# Fitting a minibinder to the helical face of a Nudix hydrolase

How do you cover a shallow, nonpolar patch while also satisfying the charged side chains around it? That is the problem posed by our target, a Nudix hydrolase domain-containing protein, and we bring to it a helical binder of 76 residues.

Target sequence: MPTEPLRNEFPGRPVPAVGAIVFRGDAVLLVKRGREPNKGRWSLPGGSLETGETVEAAAVREAREETGVVARALRPAFVGDYVSRDPDGRVRWHYVLIDVLCEYVSGEAVPATDAEEARFVPLRELGDYDVTPTAVEAIGRAAGMRVP

Starting binder: MKLIELLKKAAEEIKDEEDLEKIIKELEELGEETENEAYYFGAALLAVAEREGKSAEEIKEILEKYKDVIEELEKQ

This is the structural model for those sequences.
Amino acid sequence: MPTEPLRNEFPGRPVPAVGAIVFRGDAVLLVKRGREPNKGRWSLPGGSLETGETVEAAAVREAREETGVVARALRPAFVGDYVSRDPDGRVRWHYVLIDVLCEYVSGEAVPATDAEEARFVPLRELGDYDVTPTAVEAIGRAAGMRVP
Amino acid sequence: MKLIELLKKAAEEIKDEEDLEKIIKELEELGEETENEAYYFGAALLAVAEREGKSAEEIKEILEKYKDVIEELEKQ
């Protein structure tokens, strides 16, 4: 039970959050979240956009920070909303999600910072993981953007 | 039958966790047999929606929302 708000909880304005969609072969890079919201669920590596940072740079930074994977940004693939309310109807979380399609360069997925686990998950197994709804959507859209 | 219609039918047939696991496995097998990633995406959408407690009608609405993604993946 927190006595103070968590980072970005009950925000005064929407928070831009950037995720990295890194495919390696037929697998996508996922992390098991170590903090709220959606703690314990699988999602894209990502975090808040920093002042002065482009979304492309943020995606690359977050992939490296959370997983050690080195990636190169190609282009944004998905923009979405994550809005969660408390029982009183007050907005508890509000993220504008910007997920960037990235090219894998190097590295093995190793959890770091807030991530509990990090893994390249084969797309054929995506339905076996408890992946957040917005991450599933982003992965599907990005997969359709890959050159056959 | 187009994949989106197959997925909508599957959404109506899932009544419990055993049904969900069976349907996901069948979709994964079909995706492997046809070399079509749209089945994997469809399985993931069904799994997420069922875990979120969505009704069959809500799941069909979600599938329709992502029809363009499903169709794009089928072209590969």

Every structure and outcome here is a prediction about the interface, unsupported by any experiment. Each step changes the best design so far, which we call the template, and is compared with it. Changes are always in the binder, and target residues are identified as such.

## The charged rim and the central helix

We begin with K to R at position 25, E to Q at 28, E to D at 32 and V to S at 48. The modelled interface improves. Q28 removes a negative charge beside target D128 and hydrogen bonds to both that residue and the backbone of target R124. S48 trades packing against target V136 for a hydrogen bond to the backbone of target V131. D32 keeps the salt bridge to target R124, while R25 has no lasting contact. We cannot divide the credit, and all four changes enter the template.

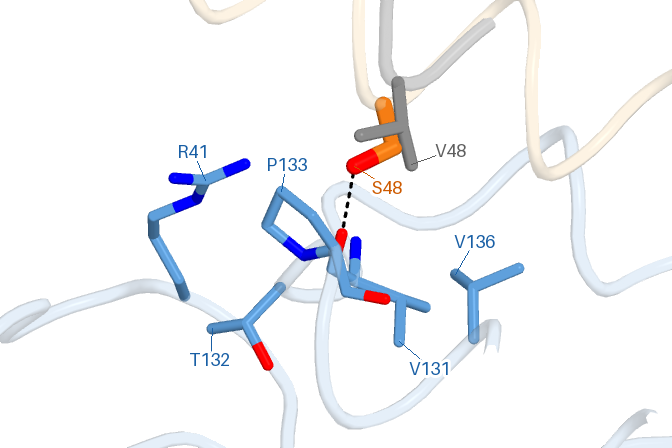
V to S at position 48, with the old side chain gray, the new one orange, and target residues including V131, P133 and V136 blue. In every panel, a dashed line is a polar contact in that particular model; the description keeps to bonds found in a majority of the models.

Next come D to E at position 32 and L to G at 45, and predicted affinity decreases sharply. E32 loses the salt bridge to target R124, and glycine leaves almost nothing against target V136. Glycine may also weaken the binder's helix.

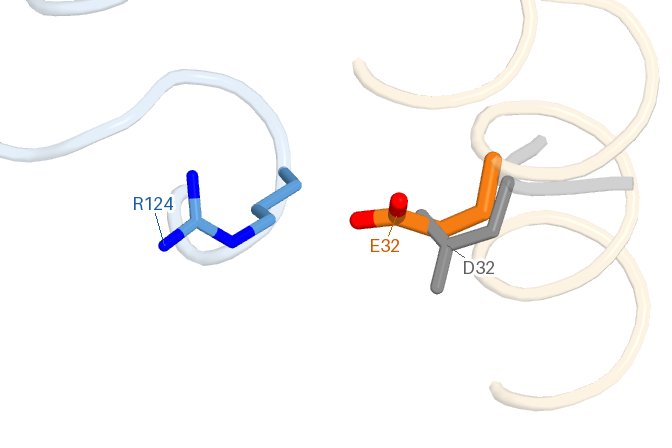
D to E at position 32, beside target R124.

Now take Q to E at position 28, D to E at 32, E to N at 37 and S to V at 48. This design comes out far behind in the prediction. Like charges meet again at target D128, and the salt bridges to target R124 and R146 disappear. V48 regains target V136 but gives up the backbone hydrogen bond.

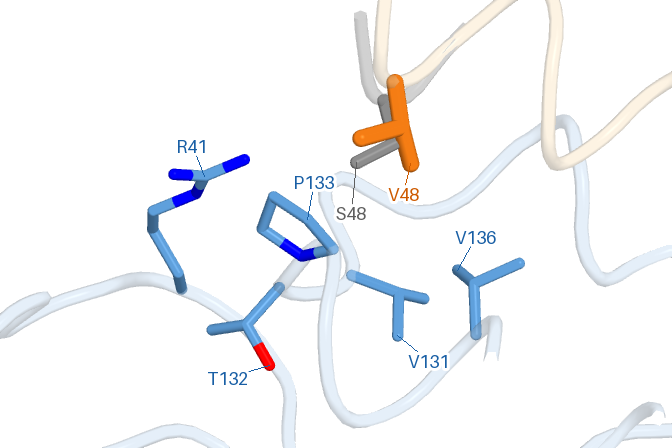
S to V at position 48, near target V131, P133 and V136.

With E to Q at position 37 and A to L at 43, the design is predicted to bind worse. Q37 exchanges the salt bridge to target R146 for a hydrogen bond to target D26. L43 reaches target G127, but binder I24 and A47 leave it, suggesting that the added bulk displaces existing contacts.

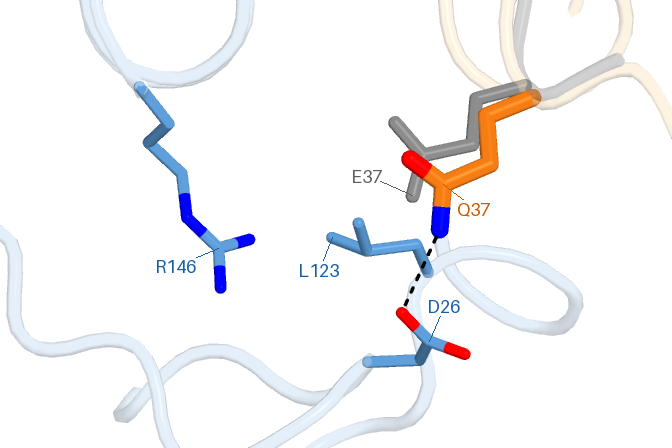
E to Q at position 37, among target D26, L123 and R146.

Changing Y to N at position 40 and L to F at 73 is strongly disfavored by the calculation. N40 still lies against target L123 and R124, and F73 adds target G140, so the contacts alone do not explain it. Asparagine may simply cover less surface than an aromatic ring.

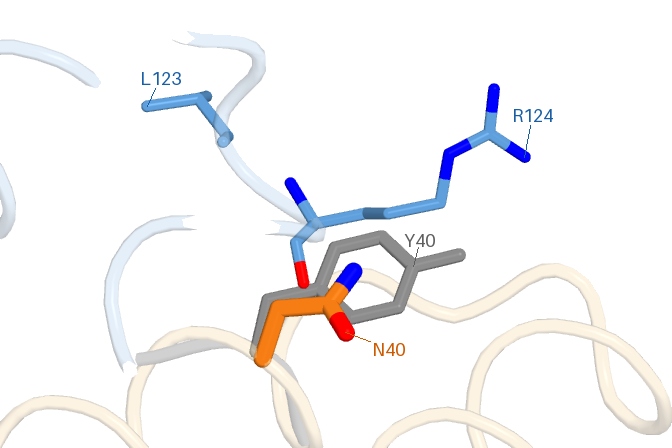
Y to N at position 40, beside target L123 and R124.

## Around target R41, P133 and V136

We change I to A at position 24 and E to D at 52, and the modelled interface deteriorates. Both side chains get shorter. A24 loses target G127, while D52 keeps the salt bridge to target R41 but loses target P133. Reach may matter here as well as charge.

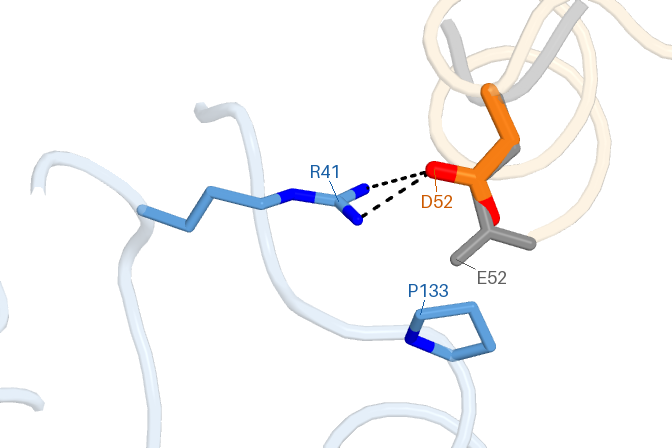
E to D at position 52, with target R41 and P133.

For L to D at position 45 with E to Y at 52, predicted affinity decreases greatly. D45 scarcely meets target V136, and binder A44 loses it too. Y52 rests against target R41 and P133, with a hydrogen bond replacing the salt bridge. One plausible cost is stripping water from an aspartate beside a nonpolar surface.

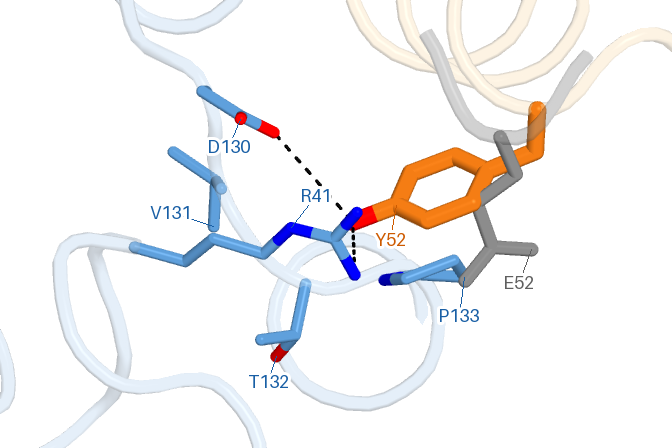
E to Y at position 52, near target R41, D130 and P133.

The next step combines D to I at position 32, A to F at 44, E to I at 52 and Y to F at 66. It falls far behind in the prediction, which cannot place the binder reliably. Two acids that formed salt bridges are gone, and phenylalanine may be too large where A44 fits against target L126 and V136.

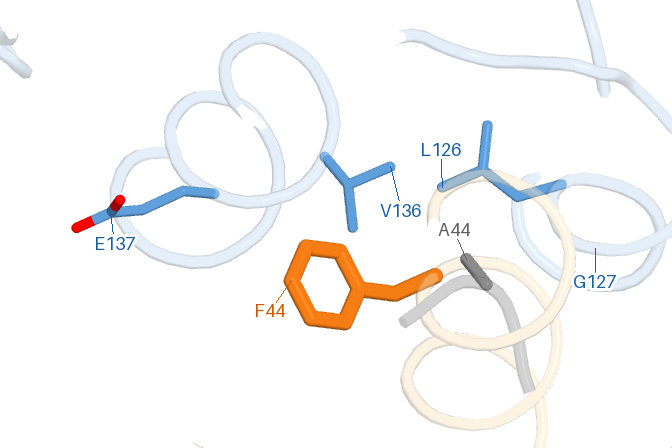
A to F at position 44, overlaid on the template's pose near target L126 and V136.

## The flanks of the patch

Y to G at position 40, paired with L to Y at 73, is predicted to bind much worse. Glycine nearly abandons target L123 and R124, and binder Q28 and D32 each lose a contact with that arginine. Y73 meets target A143, as leucine does. The ring at 40 may help seat this whole edge.

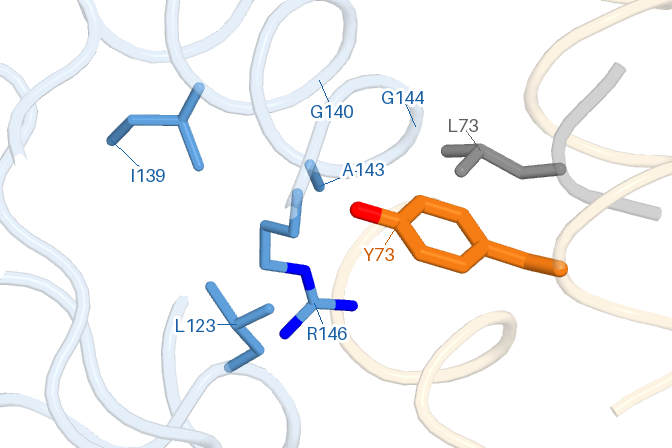
L to Y at position 73, near target G140, A143 and G144.

K to Y at position 22, paired with E to V at 50, is favored by the calculation. Neither position touches the target consistently, before or after, so the effect is presumably indirect. Binder R25 gains a salt bridge to target D128, and binder L45 and Y66 settle against target P133 as binder E52 leaves it. A hydrogen bond to target E137 and a salt bridge to target R141 are lost. Both changes join the template, in which S48 now hydrogen bonds to target R41.

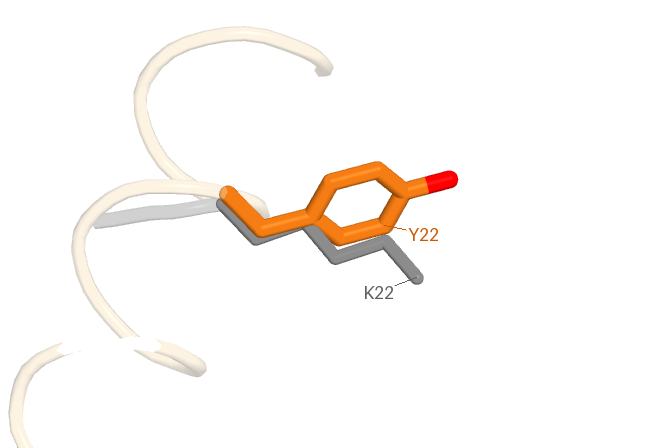
K to Y at position 22, with no target residue near enough to draw.

From here we change R to P at position 51 and Y to F at 66. The modelled interface deteriorates severely. R51 hydrogen bonds to the backbone of target G127 and Y129, whereas proline has no donor to offer and may distort the helix. F66 stays on target E137 but exchanges target P133 for G140.

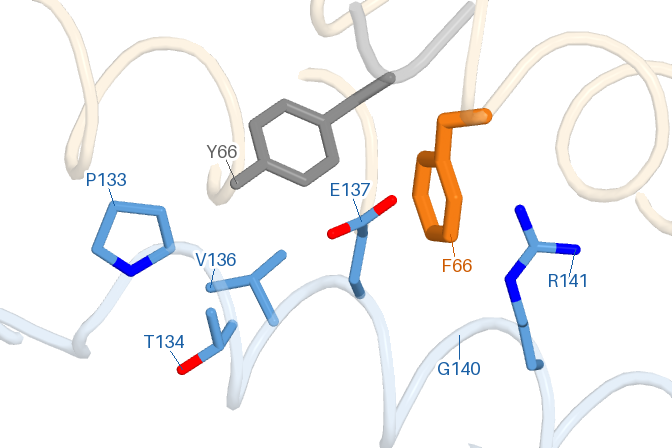
Y to F at position 66, near target P133, E137 and G140.

When we make E to R at position 37 and Y to H at 40, predicted affinity decreases steeply. R37 finds the backbone of target A143, but the salt bridge to target R146 is gone. The smaller, more polar H40 retains target R124 and loses target L123.

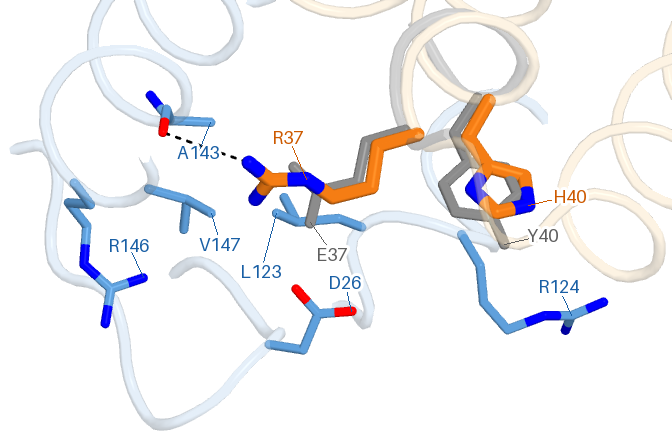
E to R at position 37 and Y to H at 40, with target L123, R124, A143 and R146.

## Target D128 and the nonpolar centre

Consider Q to K at position 28, E to K at 33, E to S at 52 and L to V at 73. The prediction is essentially level, and we keep the template. K28 pairs with target D128 as binder R25 lets go, and sits near the like charge of target R124. S52 loses the salt bridge to target R41, while binder E72 gains one to target R141. K33 stays out of contact, and V73 keeps target G140. Gains and losses may cancel.

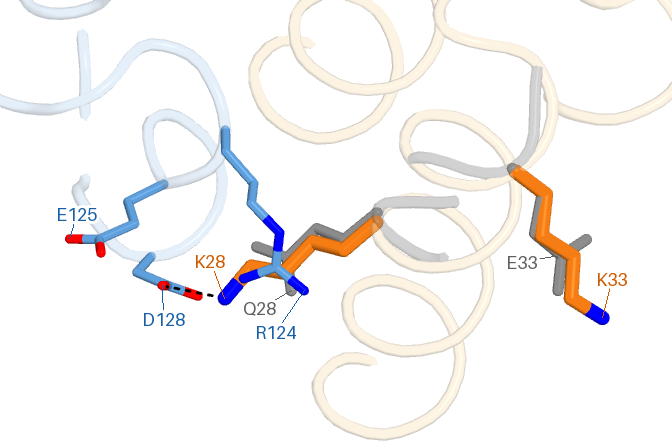
Q to K at position 28 and E to K at 33, with target R124, E125 and D128.

A related step makes Q to R at position 28, E to P at 37, L to V at 45 and L to V at 73. It comes out behind in the prediction. R28 and V73 behave much like their counterparts a moment ago, which points toward the other changes: P37 loses target R146, and V45 withdraws from target P133 and only grazes target V136.

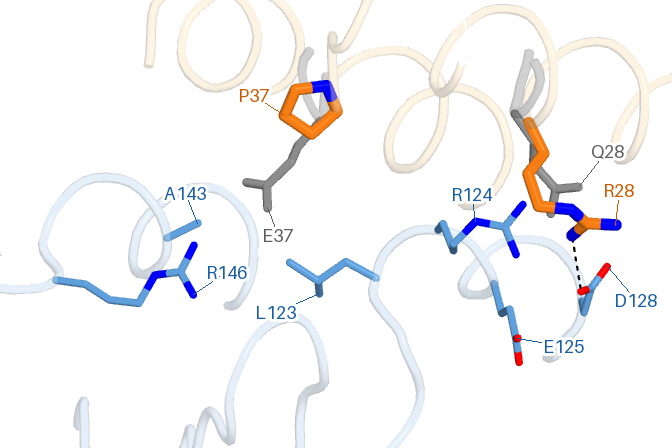
Q to R at position 28 and E to P at 37, with target R124, D128 and R146.

Then we have F to W at position 41, A to L at 47, R to Y at 51 and Y to F at 66, a set the calculation heavily disfavors. Binder F41 spans target L123, L126, V136, I139 and G140. Tryptophan adds a backbone hydrogen bond but keeps only target V136 and G140. L47 gains packing at target G127, while Y51 forfeits arginine's backbone hydrogen bonds and F66 loses target P133.

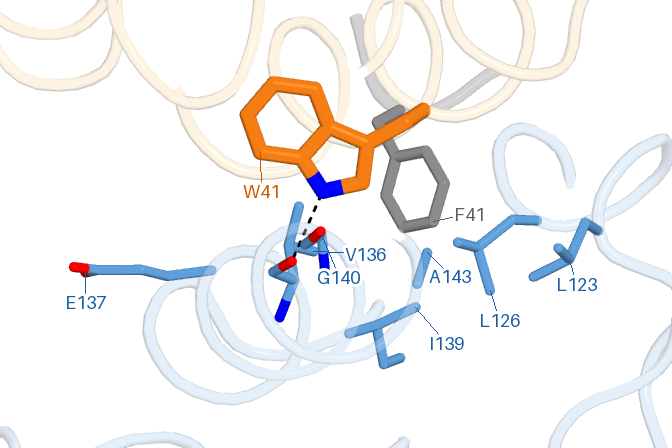
F to W at position 41, among target L123, L126, V136, I139 and G140.

With I to V at position 24, D to Q at 32, F to E at 41 and A to E at 44, the design is predicted to bind far worse. No dependable arrangement emerges, so we cannot read new contacts. Burying two carboxylates against target L126 and V136 would probably be costly.

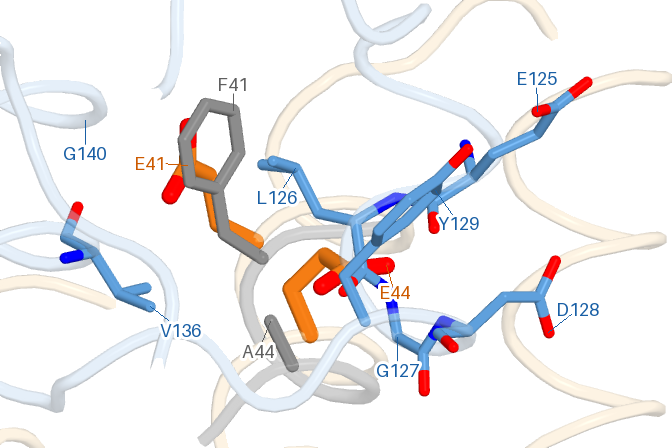
F to E at position 41 and A to E at 44, overlaid on the template's pose near target L126, V136 and G140.

## Target R124 and R141

We turn to Q to E at position 28 and V to E at 69, and predicted affinity decreases substantially. The glutamates form salt bridges to target R124 and R141, respectively. However, E28 loses glutamine's hydrogen bonds and sits close to the like charge of target D128, while E69 loses target G140. The new ion pairs apparently do not compensate.

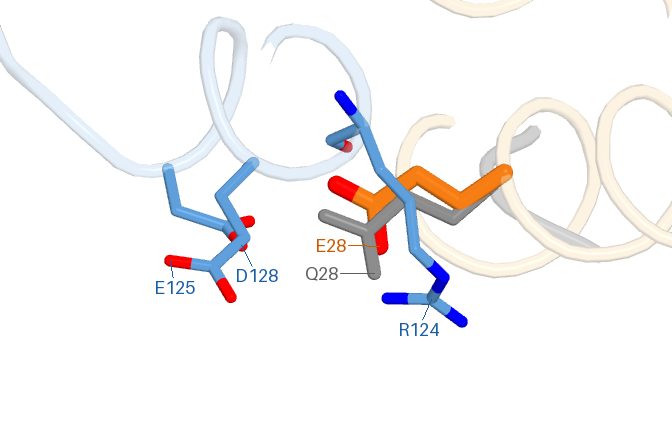
Q to E at position 28, beside target R124, E125 and D128.

Now we combine D to M at position 32, Y to F at 66, V to T at 69 and L to F at 73. The modelled interface deteriorates greatly. M32 cannot form the salt bridge to target R124, and F66 loses target P133. T69 hydrogen bonds to target R141 but leaves target G140, which F73 still touches. No single change can be blamed.

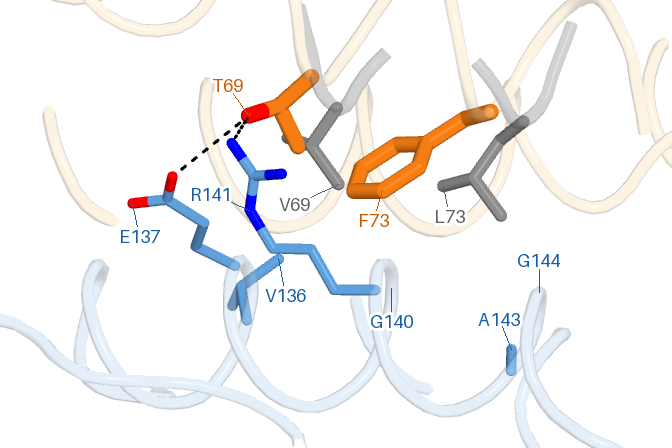
V to T at position 69 and L to F at 73, near target G140, R141 and A143.

## The interface as a whole

The best design carries R25, Q28, D32 and S48 from the first step, plus Y22 and V50. It comes out far ahead of the start in the prediction, with a confidently modelled interface.

Final binder: MKLIELLKKAAEEIKDEEDLEYIIRELQELGDETENEAYYFGAALLASAVREGKSAEEIKEILEKYKDVIEELEKQ

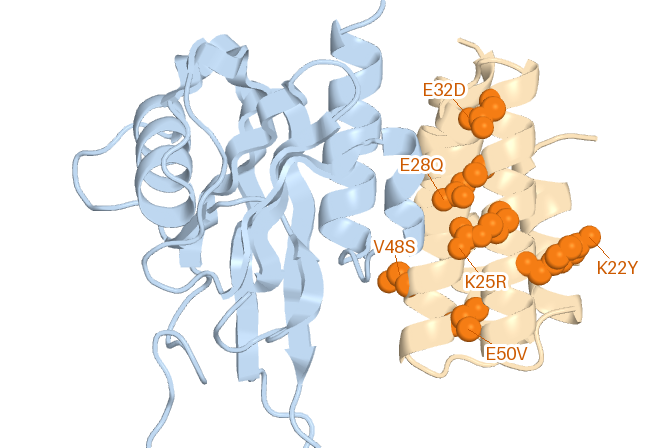
The final complex, with the target pale blue, the binder pale orange and side chains that differ from the start as orange spheres.

So what does this target want? Every step bundles changes, so preferences at single positions are inferences. At the centre, the predictions favor fitted nonpolar side chains: binder F41, a small A44 and L45 over target L126, P133 and V136, with aromatic Y40 against target L123. Binder Y66 and V69 extend the cover along the target's helix.

At the rim, they favor a hydrogen-bond donor at 28 near target D128, a short acid at 32 for target R124, an acid at 37 for target R146, and arginine at 51 for the target's backbone. Serine at 48 belongs to the favored combination, while positions 52 and 73 show some tolerance. They disfavor charge in the nonpolar centre, an acid at 28, extra bulk at 41 or 44, and glycine or proline in place of contacting side chains.